Variants of a minibinder against a Bacteroidota JmjC domain-containing protein

A loop arginine stands out in this site on a JmjC domain-containing protein from Bacteroidota. It offers a binder a charged tip to pair with, a long side chain to lie against and a backbone that can make hydrogen bonds. Every structure and every effect on binding described here is computed rather than measured.

Target sequence: MSTLTAQKQSAYSHLTSIDKRSNLSHRELLAEYIEPGIPVVLTDVARKWGAMGKFTPAFFKKTYGHLTKEIKGQSYTVAEVVDRIMVSSPANPAPYPCNLNIERYFPELMDELKPEIVFGKSDRIKHPLLPKLMLRGTEVYELFLGGNGASFPYLHVDALFLHTQITQLYGAKDFILYSPDQVAYMYPKEENKKVSQVDIFNPNYEKFPLFKKAKSIRVTVEEGETILFPTKWWHTTQIHEPSVSVGRVHLNTWNWADFTQDNYDLRKKNHPAVALATLAYGKVLGRLIDMQEKMSTPA

Starting binder, 78 residues: MRSRKIRRLDRALKRFSRKNRGLNKLVVLGIIDELQSNYLPVDAYDYDDHKDVVYRYLDLVSPEVAREMIRAIRRIAR

A model of the two together, with the target as the first chain:
Amino acid sequence: MSTLTAQKQSAYSHLTSIDKRSNLSHRELLAEYIEPGIPVVLTDVARKWGAMGKFTPAFFKKTYGHLTKEIKGQSYTVAEVVDRIMVSSPANPAPYPCNLNIERYFPELMDELKPEIVFGKSDRIKHPLLPKLMLRGTEVYELFLGGNGASFPYLHVDALFLHTQITQLYGAKDFILYSPDQVAYMYPKEENKKVSQVDIFNPNYEKFPLFKKAKSIRVTVEEGETILFPTKWWHTTQIHEPSVSVGRVHLNTWNWADFTQDNYDLRKKNHPAVALATLAYGKVLGRLIDMQEKMSTPA
Amino acid sequence: MRSRKIRRLDRALKRFSRKNRGLNKLVVLGIIDELQSNYLPVDAYDYDDHKDVVYRYLDLVSPEVAREMIRAIRRIAR
């Protein structure tokens, strides 16, 4: 193992909290958070969205209440989920997770999620030369409905090593994060290295003794606030009140290599030639986009 | 805790991968690999999530294979 890994672990250990910022310029966002790989809460971006004040539990019940979602093997209507959310408690929790792709189930609502944040020098997810096959299984825009007593069931890193944006449109959500340099304390599952074996809410220190060294950062993302966190940050959530949130994933120069490598890894067992072609294409495309971004440097 | 619908979808996808060739086969195998790669553990991924993954890829297969896959998904939903 290299000394660079140990130095990265030391660099993240100085973070004790997540900044809440307003009136950030794009240049400040890039320099202070995106490039260093540090999470941030933006307090003023989503308040411009048409979704603010519109995306409430009542709105989804009234307008989309007949849509159905299977949750842990049982079918619910959105109306049923909303009714449960409004009276949810840890002792009698609403069904969770309840996530729905916005582009597929609510395409007319996409205009309510503007202006978009560009988490990078450009929005690489929208690049015309990015093959749809490389984004496979990724929910770019996702709606989350949850009630008091819900927690995301796993401490994890997001698929394809994408960066994550979560915007709270109704109610608050708590985020618990561990920096990427703490992977040795997370005990990743052998069958899925992006999921921790540790139950952080009831840790088994006999089975996972290094977890005693782990340092979490906690933040409450309030209604109207947006959290952005870079790839490889371990995270989970807790919900203590009715919550409506929108997730978006991001791709930029800083996670491009990991994203293309994960696309290779998905295919290497069954289609090694396609995997190699995808890796090569990704490297060439990444350099092309880097060049395009350099030529588009703002004044 | 996997539902009967998820098991039926998995069997249908395996059948499509065996009877198709070329790009159609590659896409179907890619769908199978993606559903098994998990953004979340398998037991957190419901049938609607699995079906939605399949639908996102239908424009990458020939129209004939897309229609066959849609018909199979509709039979499973019954």

That arginine is target R136, and at the start it pairs with binder E34 and lies against binder Y57. The binder's second helix runs past target N270, H271 and V274, the following loop reaches target Y154 and N192, and the third helix meets target E70, R104 and L133. Each mutant is compared with its parent, the best design up to that point.

1. L29D+Y39N raises predicted affinity sharply. In the second helix, binder D29 rests against target H271 as the leucine did. In the loop, binder Y39 grazed target R136, A159 and L160, whereas N39 brushes R136, N192, K194 and L266. Binder R56 gains a hydrogen bond to the target R136 backbone and binder P41 reaches target V195, although binder D59 loses its salt bridge to target K132. Small polar side chains may suit these largely polar surroundings, but neither change can be credited alone. Both are carried forward.

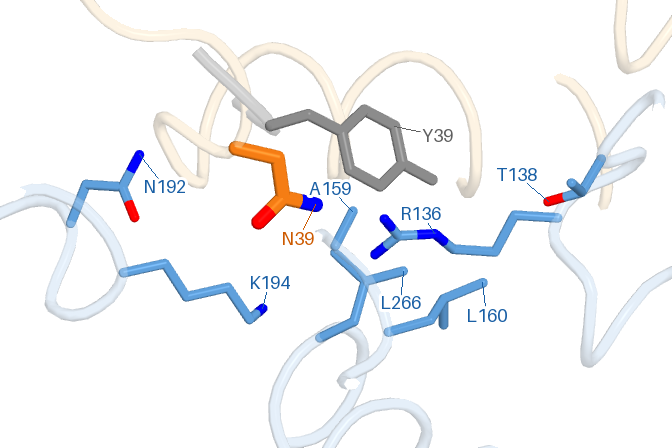
Y39N near target R136, N192, K194 and L266, with the old side chain gray, the new one orange and target residues blue. Throughout, dashed lines are the polar contacts of just the one model drawn; the discussion ignores those that don't recur across predictions.

2. P41D+D59P is predicted to strengthen binding. In the binder's loop, D41 gives up the proline's packing against target Y154 and V195, and binder N38 loses its hydrogen bonds to target E191 and N192. Position 59, in the binder's third helix, has no lasting contact before or after. These losses do not explain the gain. The double mutant becomes the parent.

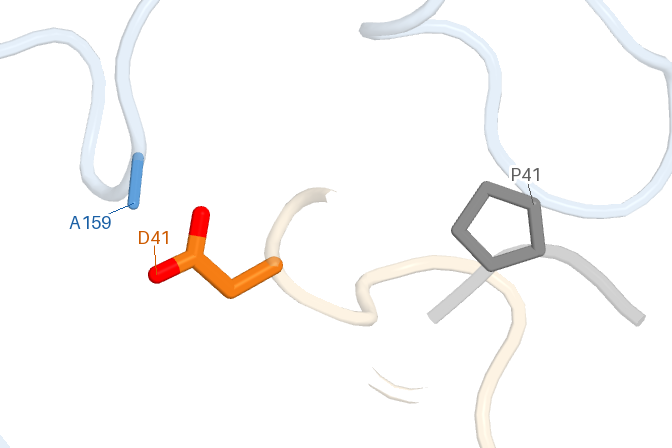
P41D near target A159, with the old binder laid onto the new pose.

3. With L26A, predicted affinity falls steeply. Binder L26, in the second helix, lies against target L133 and V274, and the mutant cannot be placed reliably on the target. Alanine is probably too short to cover that hydrophobic patch, and the parent stays.

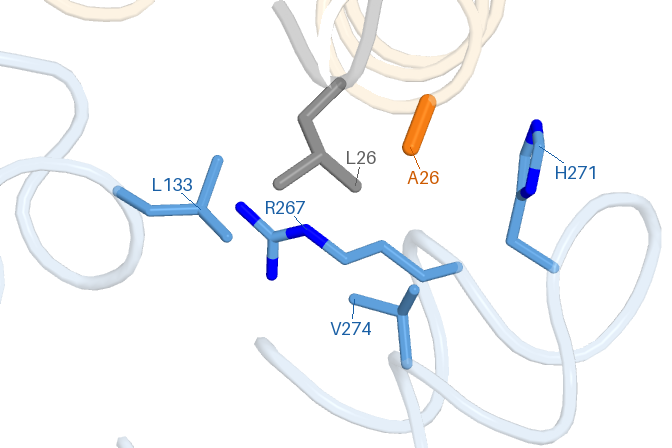
L26A with target L133, R267, H271 and V274.

4. L26K is far less likely to bind, by the model, and is set aside. Again no trustworthy complex emerges. Lysine has the length that alanine lacks, but it would bring a charge to target L133 and V274, which suggests that the patch needs nonpolar bulk.

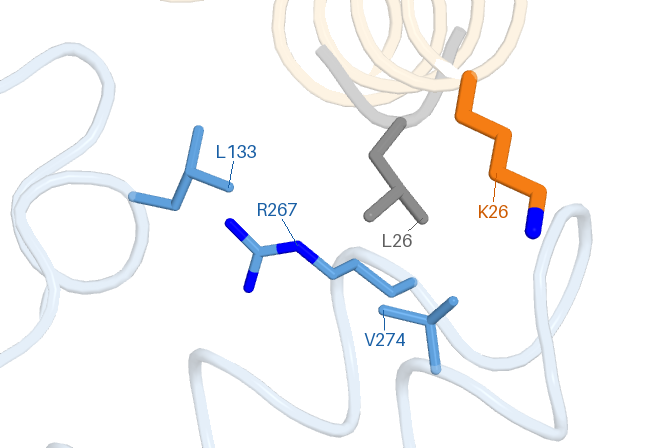
L26K with target L133, R267 and V274.

5. D48E+Y57F is predicted to be very damaging. Both positions are in the binder's third helix, where D48 sits near the like charge of target E70 and Y57 lies against target L133 and R136. Glutamate keeps the negative charge on a longer arm, and phenylalanine keeps the ring without its hydroxyl. The mutant's placement is uncertain and either change could be responsible, so neither is explained or kept.

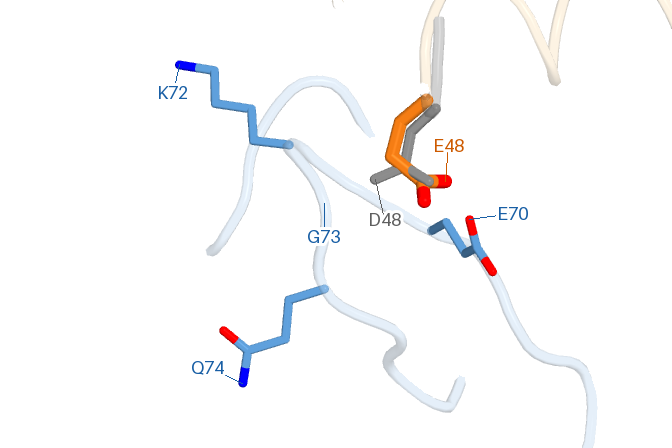
D48E near target E70, K72, G73 and Q74, with the mutant laid onto the parent's pose.

6. L40Y leaves predicted affinity about the same. The leucine, in the binder's loop, only skims target N192, and the tyrosine finds no regular partner. Binder Y45 gains a hydrogen bond to target Y154 without evident benefit. Position 40 seems peripheral, and the parent keeps its leucine.

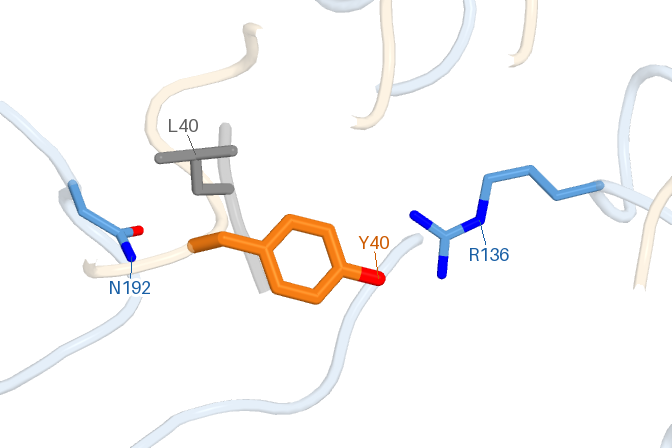
L40Y with target R136 and N192.

7. L26V+E34R is predicted to weaken binding greatly. In the second helix, binder V26 keeps target V274 but trades L133 for H271. Binder E34 lightly touched target R136 and L266, while R34 lies along R136 and hydrogen-bonds to its backbone. The binder shifts, and its D33 loses hydrogen bonds to target N270 and H271. Either the shorter hydrophobe or the reversed charge could drive that movement, and both are dropped.

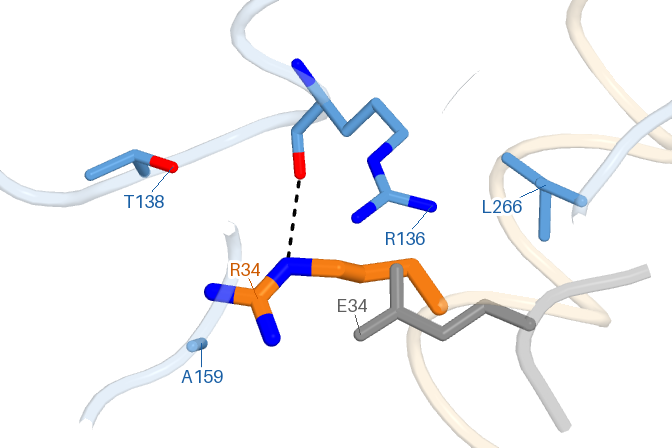
E34R with target R136, T138, A159 and L266.

8. Y57D brings a large fall in predicted affinity. The binder loses the ring that covered target L133 and R136, and no dependable arrangement is found. Aspartate might in principle pair with the arginine, but a short charged group seems a poor substitute for a broad packing surface. The tyrosine stays.

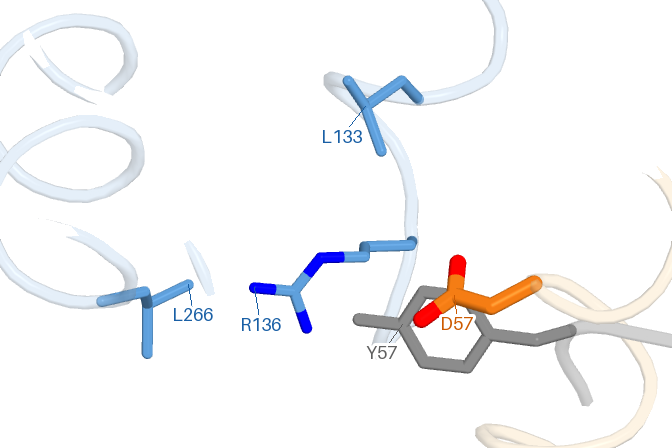
Y57D with target L133, R136 and L266.

9. E34Y makes the design much less likely to bind, by the model. Where the glutamate skimmed target R136 and L266, the ring settles on target G137 and the binder moves. Binder A44 picks up target P97 and P153, but binder D33 loses its hydrogen bond to target H271. As in mutant 7, a larger residue without the negative charge may fit poorly beside target R136. The parent is unchanged.

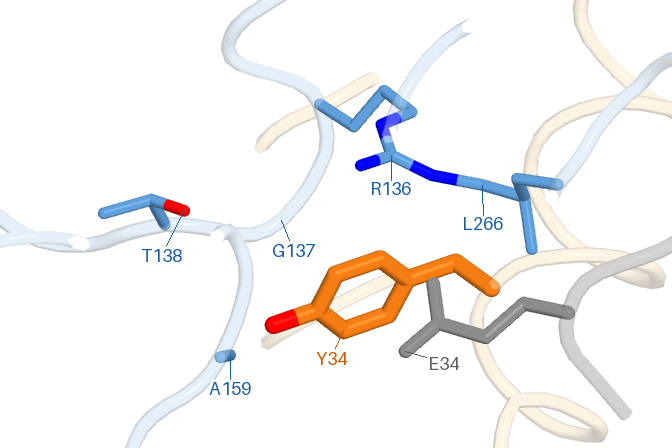
E34Y with target R136, G137, T138 and L266.

10. For D41K+Y57E, predicted affinity falls a long way. Binder D41 had no stable contact to lose, whereas binder Y57 lay against target L133 and R136. The new complex is too uncertain to read. Loss of the ring is the likelier cause, given Y57D, though the lysine may contribute. Neither change is retained.

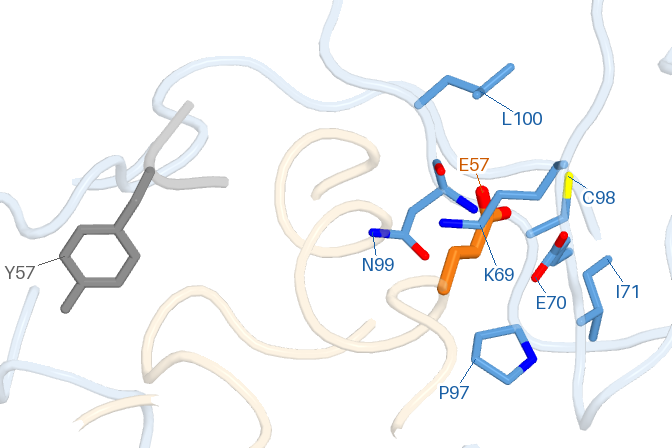
Y57E with target K69, E70, I71 and P97, the mutant laid onto the parent's pose.

11. N38R+Y45W is predicted to weaken binding. In the binder's loop, N38 grazed target N192 and Y45 grazed target Y154, and neither larger replacement holds a contact. Binder R56 also loses its hydrogen bond to the target R136 backbone. The added bulk appears to disturb the fit without adding interface, and the parent stands.

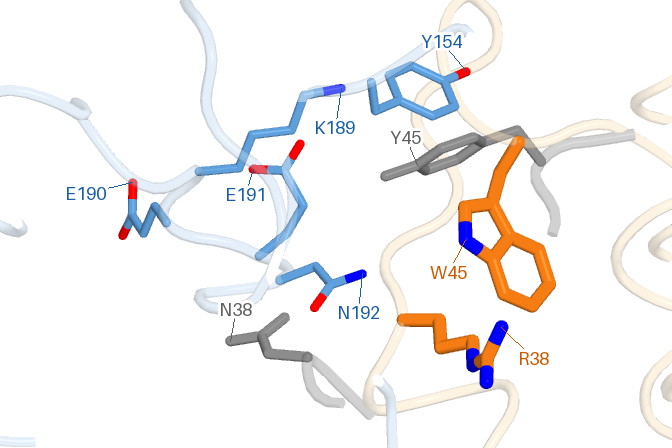
N38R+Y45W with target Y154, K189, E191 and N192.

12. D29E+R56D is predicted to be severely damaging. In the parent, binder D29 rests on target H271, while binder R56, in the third helix, bonds to the target R136 backbone and lies against G137. The mutant has no convincing placement. Aspartate can neither reach like arginine nor donate its side-chain hydrogen bonds, a plausible cause, but the longer acid at 29 is not tested separately. Both changes are discarded.

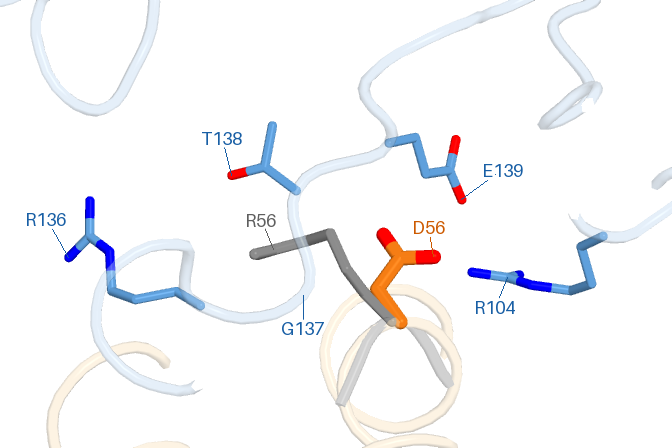
R56D with target R104, R136, G137 and E139, the mutant laid onto the parent's pose.

13. With N39K+K51D, the design is far less likely to bind, by the model. Binder position 39 just brushes target E191 either way. In the third helix, however, binder K51 formed a salt bridge with target E70, and D51 puts a like charge there. Binder Y57 also slips off target L133. Turning attraction into repulsion probably contributes, and a new bridge from binder D41 to target K189 does not compensate. The pair is not kept.

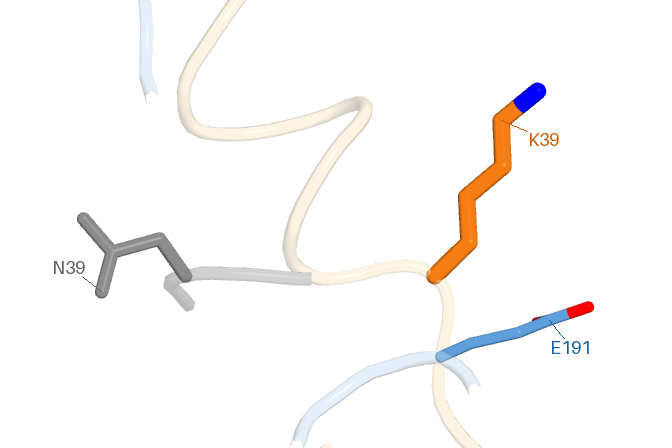
N39K near target E191, with the old binder laid onto the new pose.

14. Y57R is predicted to weaken binding drastically, so the parent remains. The ring's packing on target L133 and R136 gives way to a complex that cannot be modelled with confidence. A flexible cation presumably replaces the ring poorly, especially beside another arginine.

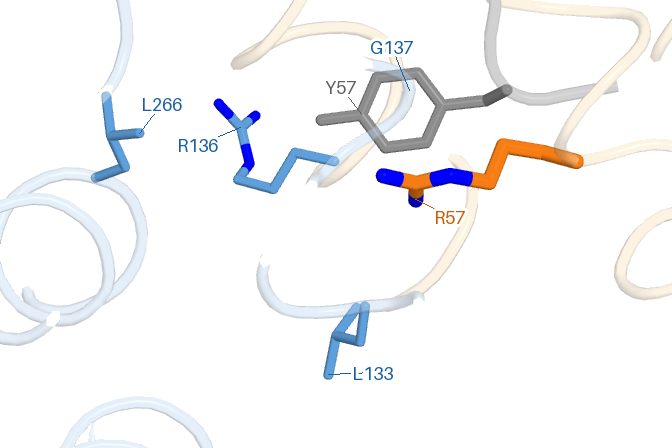
Y57R with target L133, R136, G137 and L266.

15. K51R+Y57R sends predicted affinity far below the parent's. The binder shifts, and its R51 hydrogen-bonds to target Y105 in place of the lysine's bridge to target E70. Binder R57 still meets target R136, but loses L133 and approaches the positive charge of target R267. Binder D33 and R56 each lose a hydrogen bond as well. K51R evidently does not rescue Y57R, and neither goes forward.

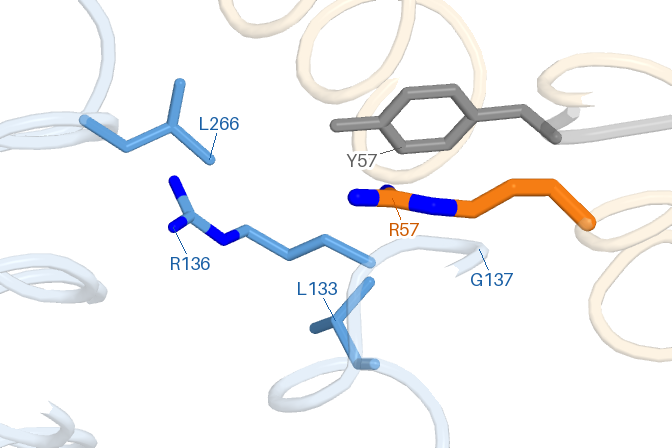
Y57R in the double mutant, with target L133, R136, G137 and L266.

16. D41P is predicted to be advantageous. The aspartate had no settled partner, and the restored proline lies against target Y154 again, perhaps also stiffening the binder's loop. This mutant becomes the parent. It differs from mutant 1 only by D59P, which points to that change as the source of the predicted gain in mutant 2.

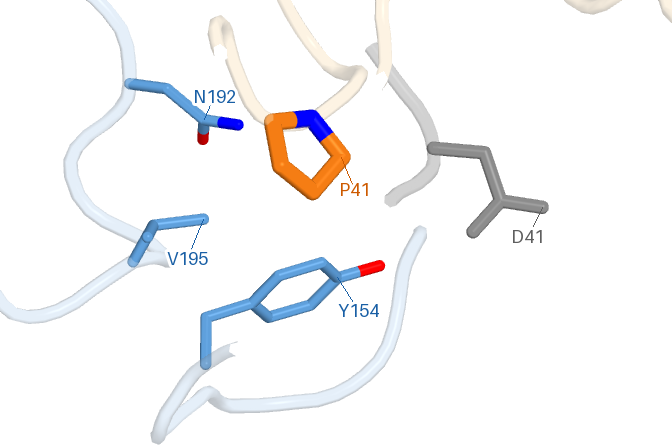
D41P with target Y154, N192 and V195, the old binder laid onto the new pose.

17. With D33V+D52S, predicted affinity falls. In the second helix, binder V33 still touches target L266 but cannot make the aspartate's hydrogen bonds to target N270 and H271. In the third, binder S52 gives up the salt bridge to target R104. Binder Q36 also loses its bond to target N270. The loss of either acid could account for the result, and both aspartates stay.

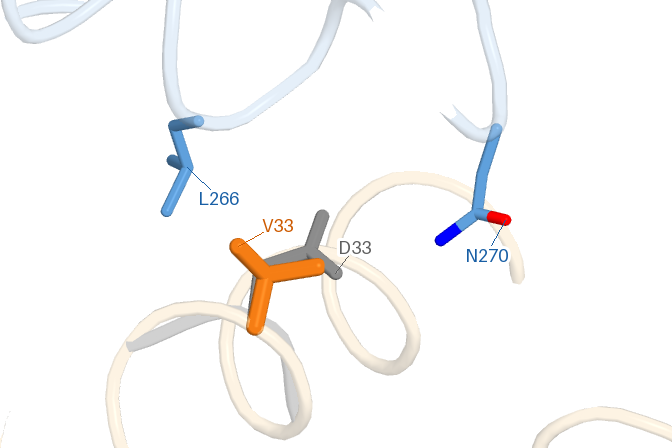
D33V with target L266 and N270, the old binder laid onto the new pose.

The best design overall is mutant 16, which carries L29D+Y39N+D59P relative to the start. Its predicted affinity is far higher than the starting binder's, and its interface is modelled with confidence.

Final binder: MRSRKIRRLDRALKRFSRKNRGLNKLVVDGIIDELQSNNLPVDAYDYDDHKDVVYRYLPLVSPEVAREMIRAIRRIAR

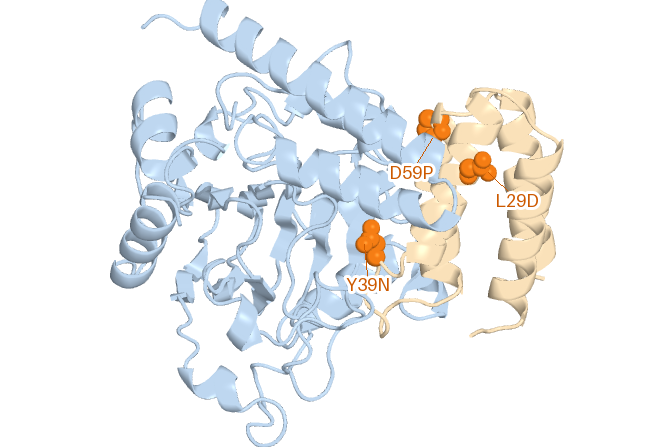
The whole final complex, with the target pale blue, the binder pale orange and the side chains that differ from the start as orange spheres.

The predictions favor a binder that covers target L133 with L26, Y57 and L60. The clearest preferences are for leucine at binder position 26, which also reaches target V274, and tyrosine at 57, which also lies on target R136. That arginine is further held by a salt bridge from binder E34 and by a hydrogen bond to its backbone from binder R56.

Around this core, the predictions favor matched polar partners, though the evidence comes from paired changes: binder D33 for target N270 and H271, an acid at binder 52 for target R104, and lysine at binder 51 near target E70. They also favor the binder's D29 and N39 together, proline at 41 against target Y154, and proline at 59, for which the contacts offer no reason. They argue against shrinking or charging position 26, replacing the ring at 57 with a charge of either sign, putting a bulky residue at 34, or making 51 or 56 acidic. Larger side chains at binder loop positions 38, 40 and 45 bring no predicted benefit in the mutants tried.